Q: How does a nanobody grip a surface that mixes greasy side chains, charges of both signs and exposed backbone? That is the problem at this site on a bacterial RelE/ParE family toxin from a type II toxin-antitoxin system.

The target is: MRQFRGIARPAKRKLEAVNAASRLEDLMVPPANRLEKLKGDLKNFYSIRINDQWRVIFRWVDGEPHDVRIVDYH

The starting nanobody is: QVQLVESGGGLVQAGDSLRLSCAASGRTSSLYLMGWFRQAPGKERERVASINTIIDKIDYADSVKGRFTISRDNAKRTLYLQMNTLKPEDTAVYYCAADGLNGLTYWGQGTQVTVSS

Modelled complex:
Amino acid sequence: MRQFRGIARPAKRKLEAVNAASRLEDLMVPPANRLEKLKGDLKNFYSIRINDQWRVIFRWVDGEPHDVRIVDYH
Amino acid sequence: QVQLVESGGGLVQAGDSLRLSCAASGRTSSLYLMGWFRQAPGKERERVASINTIIDKIDYADSVKGRFTISRDNAKRTLYLQMNTLKPEDTAVYYCAADGLNGLTYWGQGTQVTVSS
């Protein structure tokens, strides 16, 4: 329980960063975001890192993020 | 701990409307994403609609756009799904779900919606 609380602030910041982006390229900065396009079942999604375990994923449609959520990805 | 309880499902005819409710209780302050999913027999569970309260964004599956409306009442801690112009293809068990900033996902027990032609 307590270990999951540790990501609330960085998770919120990354969600806000996705929402604030005017172009997908804005999310390449900082490089630690490790912006990538996902494959397979999530082929229309991109991700940015919160940390080694957690990512924010989203679709980029008509210049806007959609279906934005936190996922466990390691 | 968070608990989610759905209600409002039932048997209706094509063209009818239904309103589903999802009551949330417990420590709900960390929830940032709430939504409705559905699963028809023999099919994968799919997202129907969601509200993200951090970015103030609502998203719908293409198959329900213009017919379904998601909303919430903060004071009652209740999430709603207004389903209009129902089709037999909408027949499914509907689940309420919520994600927290702690990375956890909570699910309700589901409520059956059956749309006959």

A: It has to cover the hydrophobic groups while finding partners for the polar ones it buries. In the starting model, binder Y32 and L33 in CDR1, I54 and I55 in CDR2, and L101 in CDR3 lie against the target's helix and strands. Framework R47, CDR2 residues N52, K57 and D59, and CDR3 residue D99 supply polar contacts. Numbering is sequential along each chain, not an antibody scheme. All structures and effects on binding here are computed predictions, not measurements.

Q: What does I58→T/N102→H do?

A: This mutant is predicted to bind better and becomes the current lead. Position 58 in CDR2 has no lasting contact with the target in either form. In CDR3, N102 grazes target F4 and I7, while histidine grazes R5 and I7. Such faint contacts do not explain the gain, and neither edit can be credited alone.

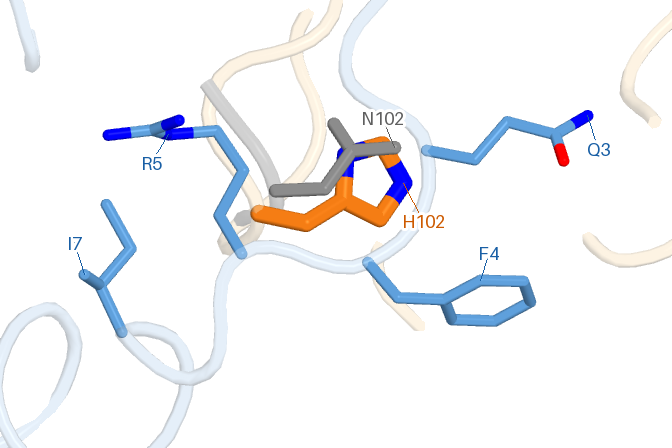
Binder edit N102→H, with the old side chain gray, the new one orange, and target Q3, F4, R5 and I7 blue. Here and below, any dashes link polar atoms that lie close in one sampled model; a bond that most other predictions lack is treated as absent in the text.

Q: What about Y32→R/D99→T/T105→G?

A: It is expected to be a much weaker binder, with no reliable placement on the target. In the current lead, Y32 rests against target L15 and I70 and hydrogen-bonds to the I70 backbone. D99 forms a salt bridge with target R69, which CDR3 residue T105 only brushes. Putting a charge on a hydrophobic patch while removing an ion pair could explain the loss.

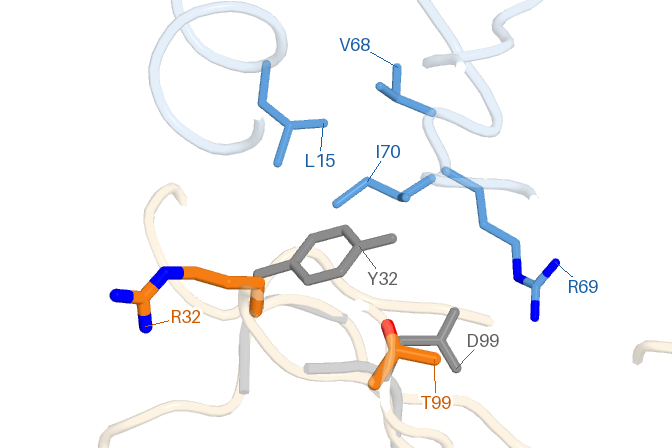
Y32→R/D99→T laid onto the current lead's pose, beside target L15, V68, R69 and I70.

Q: And the hydrophobic set Y32→I/I54→L/D99→L?

A: That mutant is predicted to bind far worse, and its position is uncertain. Isoleucine lacks the ring and hydroxyl of Y32, leucine at 54 reshapes a side chain that touches target L15, and leucine at 99 cannot pair with target R69. Greasiness alone seems insufficient.

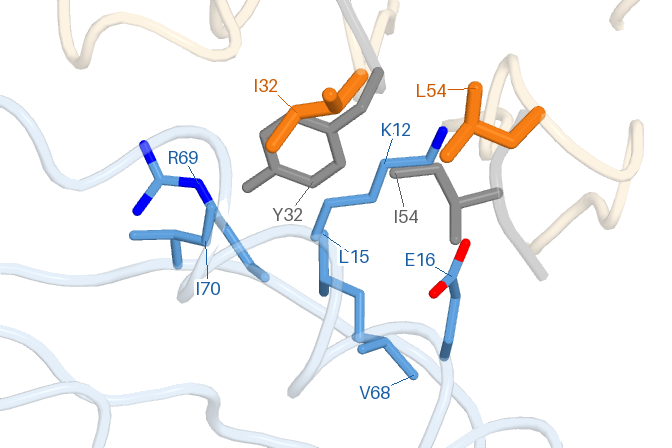
Y32→I/I54→L superimposed on the current lead's pose, with target K12, L15, E16 and I70.

Q: How does Y32→W/L104→K fare?

A: It is expected to be a far weaker binder, and no dependable complex emerges. L104 in CDR3 has no steady target contact to lose. Tryptophan may fit poorly where tyrosine meets target L15 and I70, though the added lysine could also contribute.

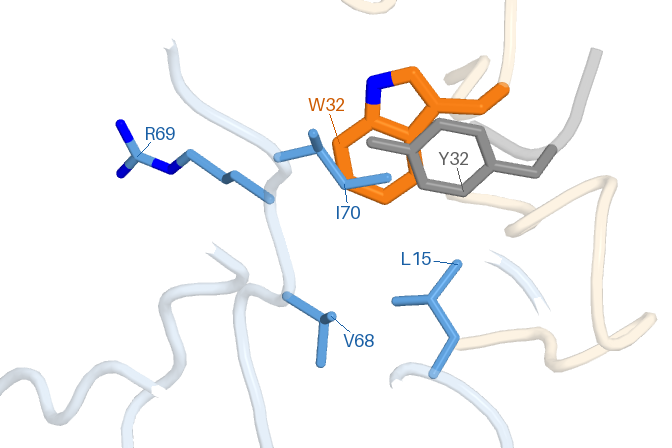
Y32→W near target L15, V68, R69 and I70.

Q: What happens with Y32→I/G103→V?

A: This pair is predicted to bind much worse, with no trustworthy pose. The tyrosine's bond to the target I70 backbone is again impossible. G103 in CDR3 only skims target W54, but valine could restrict a loop shape that glycine allows.

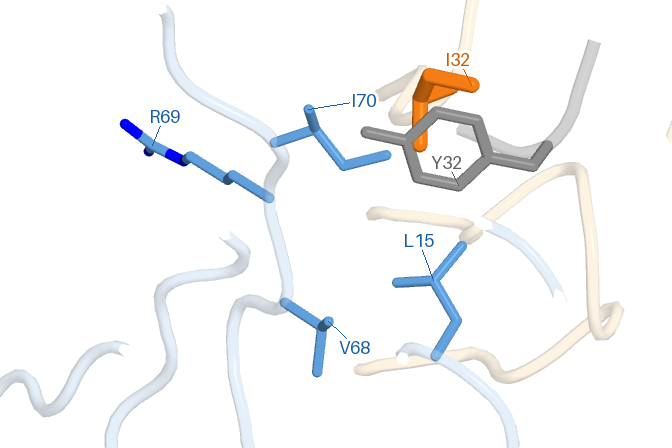
Y32→I beside target L15, V68, R69 and I70.

Q: What comes of L33→W/K57→R/H102→M?

A: It is predicted to bind about as well, so the current lead stays. Tryptophan lies against target R69, as leucine does. Arginine keeps the lysine's salt bridge to target E64 and adds hydrogen bonds to N19 and the P65 backbone. Methionine settles against target F4, I7 and W54, replacing the histidine's light touch.

Elsewhere, binder I55 gains target L15, but binder L101 loses target K12, and binder R47 approaches the like-charged target R59. Gains and costs may cancel, so a busier interface need not be a better one.

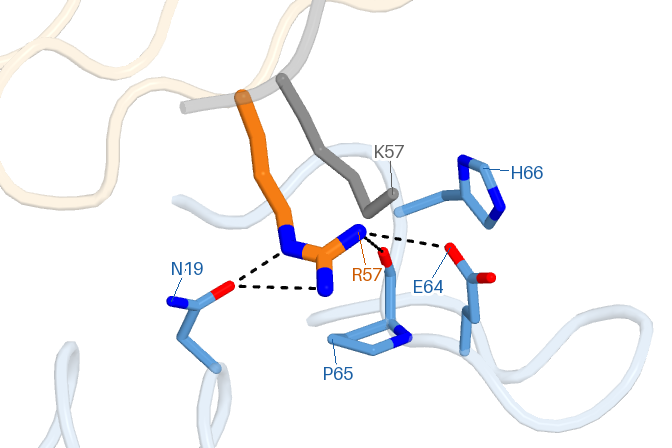
K57→R with target N19, E64, P65 and H66.

Q: And K57→L/H102→Q/L104→Q?

A: This mutant is expected to be a much weaker binder, and it shifts on the target. Leucine gives up the salt bridge to target E64 and merely brushes P65 and V68. Q102 grazes target G6 and W54, while position 104 still has no steady contact. The lost ion pair is a plausible cause, though it is not isolated.

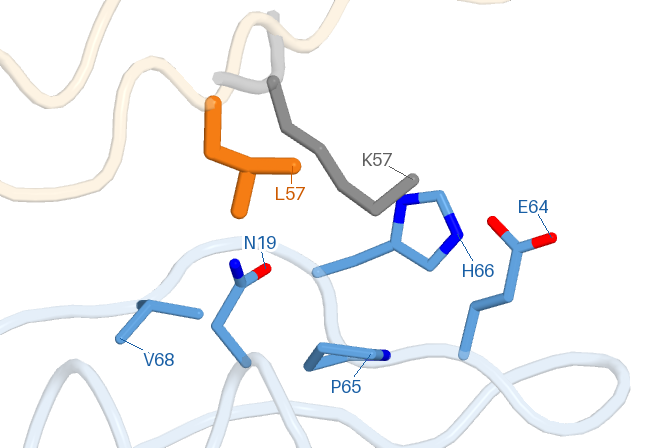
K57→L among target N19, E64, P65, H66 and V68.

Q: What does D59→L do by itself?

A: It is predicted to bind far worse. Binder D59 nestles against target H66 and D67, hydrogen-bonding to H66 and to the D67 backbone. Leucine retains only the packing against D67, and binder K57 loses its packing against target E64. The aspartate's hydrogen bonds and fit apparently outweigh any repulsion from the neighbouring acid.

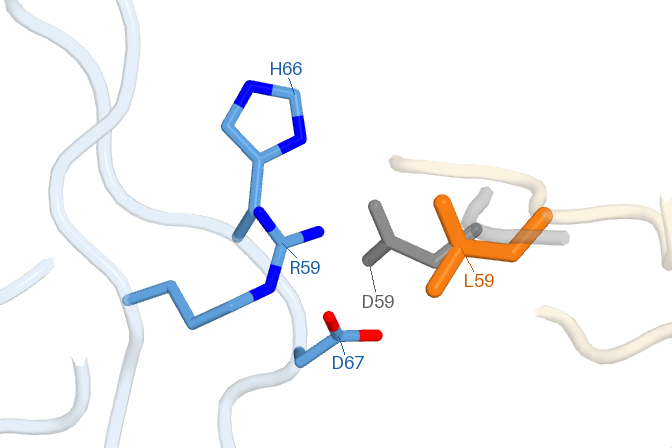
Binder D59→L with target R59, H66 and D67.

Q: And L33→F by itself?

A: It is expected to be a stronger binder and is carried into the current lead. Both side chains lie against target R69, but a flat ring may suit arginine's flat, charged end better. Binder Y32 now also meets R69 and binder K57 meets target H66, although binder R47 nears the positive target R59. The earlier tryptophan comes with other edits, so whether any aromatic ring would serve is unresolved.

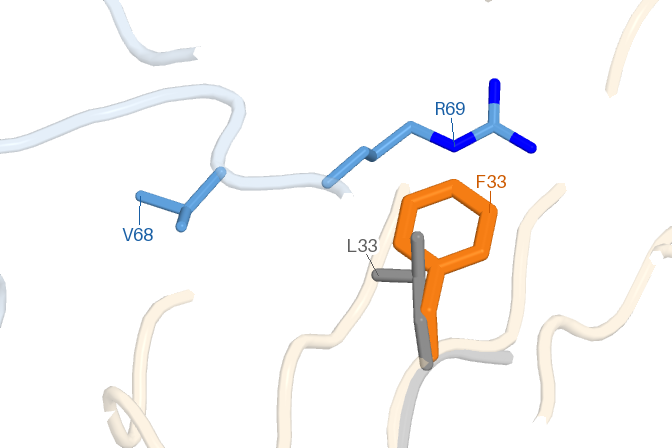
L33→F next to target V68 and R69.

Q: How about K57→R/D59→R/D99→S?

A: The mutant is predicted to bind much worse and has no well-defined pose. Arginine at 57 appears tolerated in an earlier mutant, which points toward the lost acids. Binder D59 bonds to target H66 and D67, and serine cannot replace the charge that D99 offers target R69.

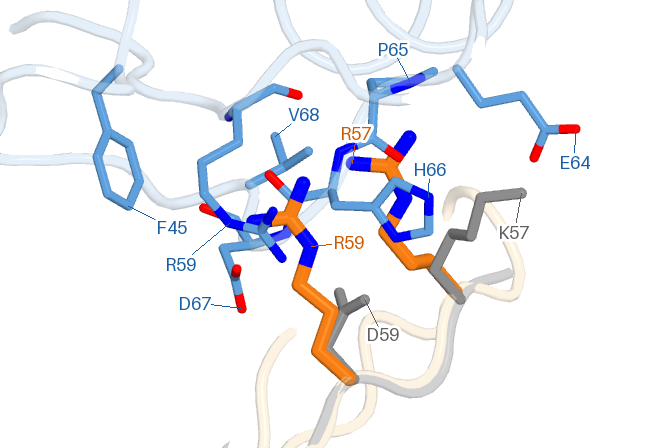
K57→R/D59→R laid onto the current lead's pose, near target R59, E64, H66 and D67.

Q: What is the result of N52→I/I55→Q/H102→R?

A: A far weaker binder is expected, with no convincing placement. Isoleucine cannot reproduce the hydrogen bond from N52 to the target V68 backbone. Glutamine puts a polar group where I55 covers target N19 and V68, and arginine replaces a histidine that now rests on target F4. Any of these could matter.

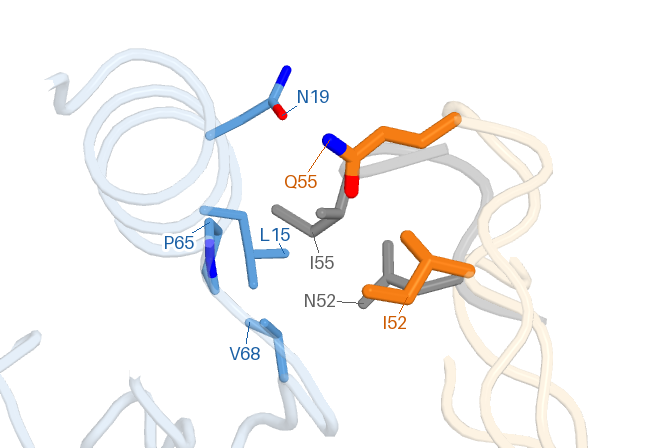
N52→I/I55→Q overlaid on the current lead's pose, with target L15, N19, P65 and V68.

Q: What about S30→N/G100→S/H102→N?

A: It is predicted to bind better, and all three edits enter the current lead. In CDR1, N30 grazes target A8, where serine has no steady contact. In CDR3, S100 brushes target I70 just as glycine does. N102 trades packing against target F4 for hydrogen bonds to the backbone of I7 and A8. The starting nanobody has this asparagine without those bonds, so its value probably depends on its surroundings.

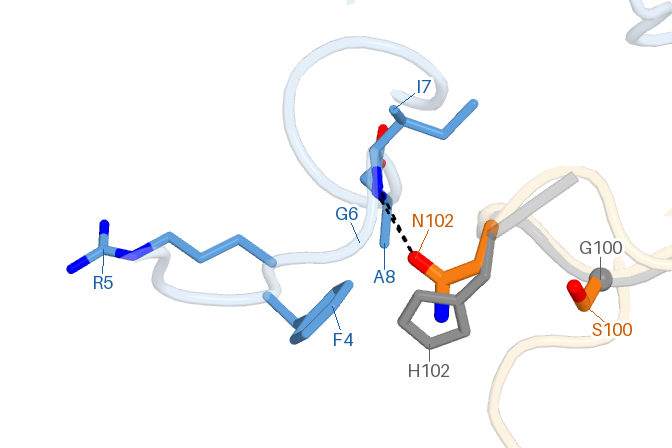
G100→S/H102→N with target F4, R5, G6, I7 and A8.

Q: How does N30→S/F33→P/T58→I compare?

A: It is expected to be a much weaker binder and cannot be placed reliably. Two edits restore starting residues at positions with little or no target contact. Proline is the likelier culprit, since it removes the ring from target R69 and constrains the CDR1 backbone, but the effects are not separated.

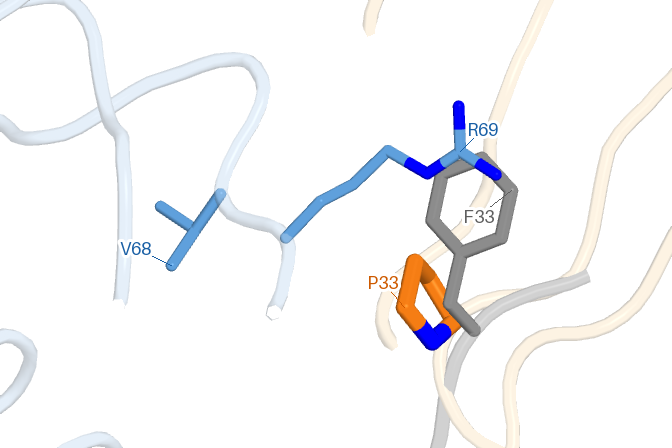
F33→P laid onto the current lead's pose, beside target V68 and R69.

Q: And F33→K/L101→I?

A: This mutant is predicted to bind far worse, and it sits differently on the target. In the current lead, F33 meets target R69 and L101 meets A8 and K12. Now K33 pairs with target D41, while I101 lies among L38, L42, I57, V71 and Y73. Repulsion between lysine and R69 may disfavor the original arrangement.

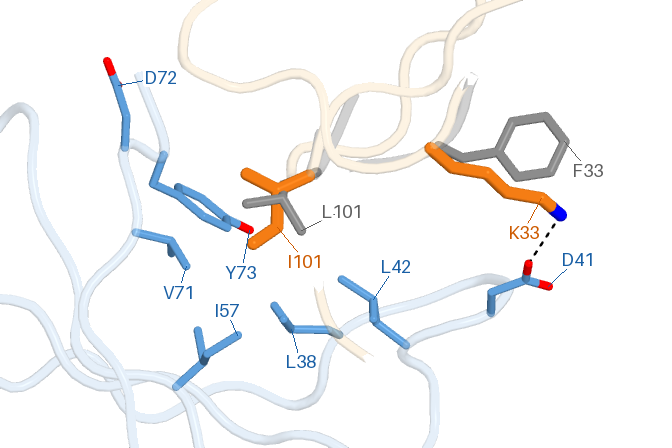
F33→K/L101→I with the old binder laid onto the new pose, near target L38, D41, L42, I57, V71 and Y73.

Q: What does Y32→F do?

A: It is predicted to bind worse. The ring still contacts target L15, R69 and I70, but the hydrogen bond to the I70 backbone disappears. Because only the hydroxyl is removed, this is good reason to infer that the bond contributes beyond the ring's packing.

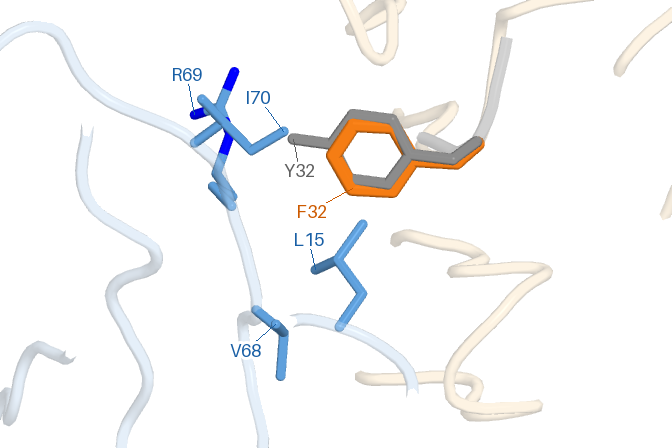
Y32→F against target L15, V68, R69 and I70.

Q: What happens with N52→Y/D99→P/L101→I?

A: A much weaker binder is expected, with an uncertain pose. The edits remove the amide that bonds to the target V68 backbone and the acid that pairs with R69, and they reshape the side chain lying on A8 and K12. Tyrosine's bulk or proline's rigidity could add to the cost.

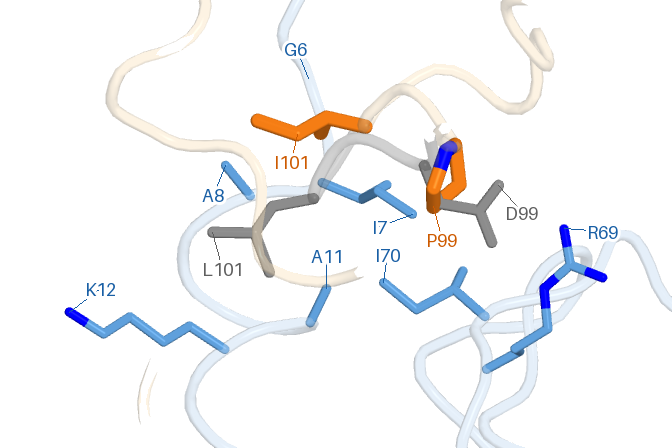
D99→P/L101→I superimposed on the current lead's pose, with target A8, K12, R69 and I70.

Q: How about Y32→R/D99→R?

A: It is predicted to bind far worse, and no credible complex forms. The tyrosine's ring and hydroxyl are gone, and the acid facing target R69 becomes a base. Two new positive charges near that arginine would probably repel it.

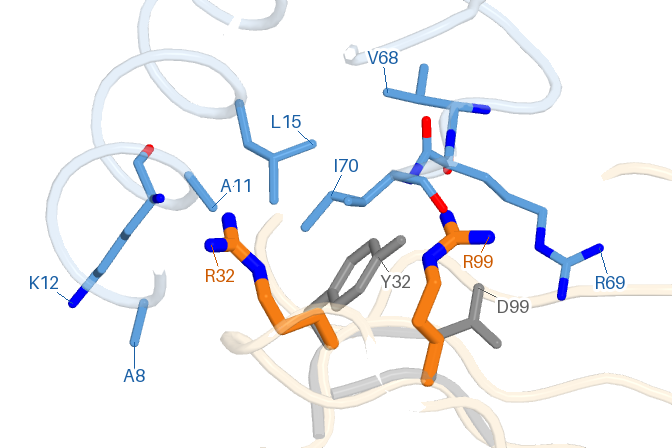
Y32→R/D99→R overlaid on the current lead's pose, near target K12, L15, R69 and I70.

Q: And I55→R/D59→L?

A: This mutant is expected to be a far weaker binder, without a dependable pose. Arginine puts a long, charged chain where isoleucine fits against target N19 and V68. However, D59→L alone is already very costly, losing its bonds to target H66 and D67, so little can be concluded about position 55.

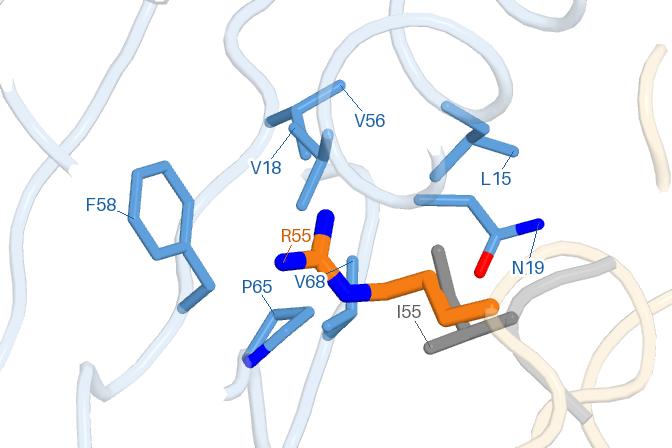
I55→R laid onto the current lead's pose, among target L15, V18, N19, P65 and V68.

Q: Which design is best overall?

A: It is the current lead, which is predicted to bind far better than the start and has a confidently modelled interface. It carries S30→N/L33→F/I58→T/G100→S, with position 102 back at asparagine.

Its sequence is: QVQLVESGGGLVQAGDSLRLSCAASGRTSNLYFMGWFRQAPGKERERVASINTIIDKTDYADSVKGRFTISRDNAKRTLYLQMNTLKPEDTAVYYCAADSLNGLTYWGQGTQVTVSS

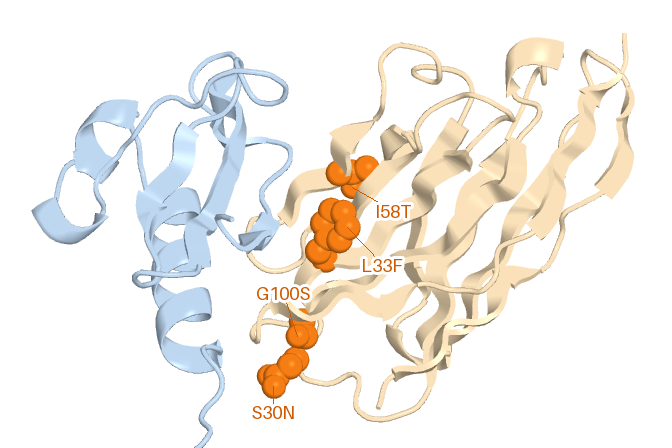
The whole final complex, with the target pale blue, the binder pale orange and side chains that differ from the start as orange spheres.

Q: What does this target want from a binder?

A: The predictions favor close packing and polar partners along target H66 to I70. Single edits give the clearest evidence: tyrosine at binder position 32 for its backbone hydrogen bond, phenylalanine over leucine at 33 against target R69, and aspartate at 59 to bond with target H66 and D67.

Combined edits suggest, less firmly, an acid at binder position 99 for target R69, a positive side chain at 57 for target E64, and asparagines at 52 and, in suitable surroundings, 102 for exposed backbone. Binder I54, I55 and L101 provide hydrophobic cover for the target's helix. The predictions disfavor swapping the polar anchors for greasy residues, and they go against mutants with positive charge at binder positions 32, 33 or 99, or proline at 33 or 99.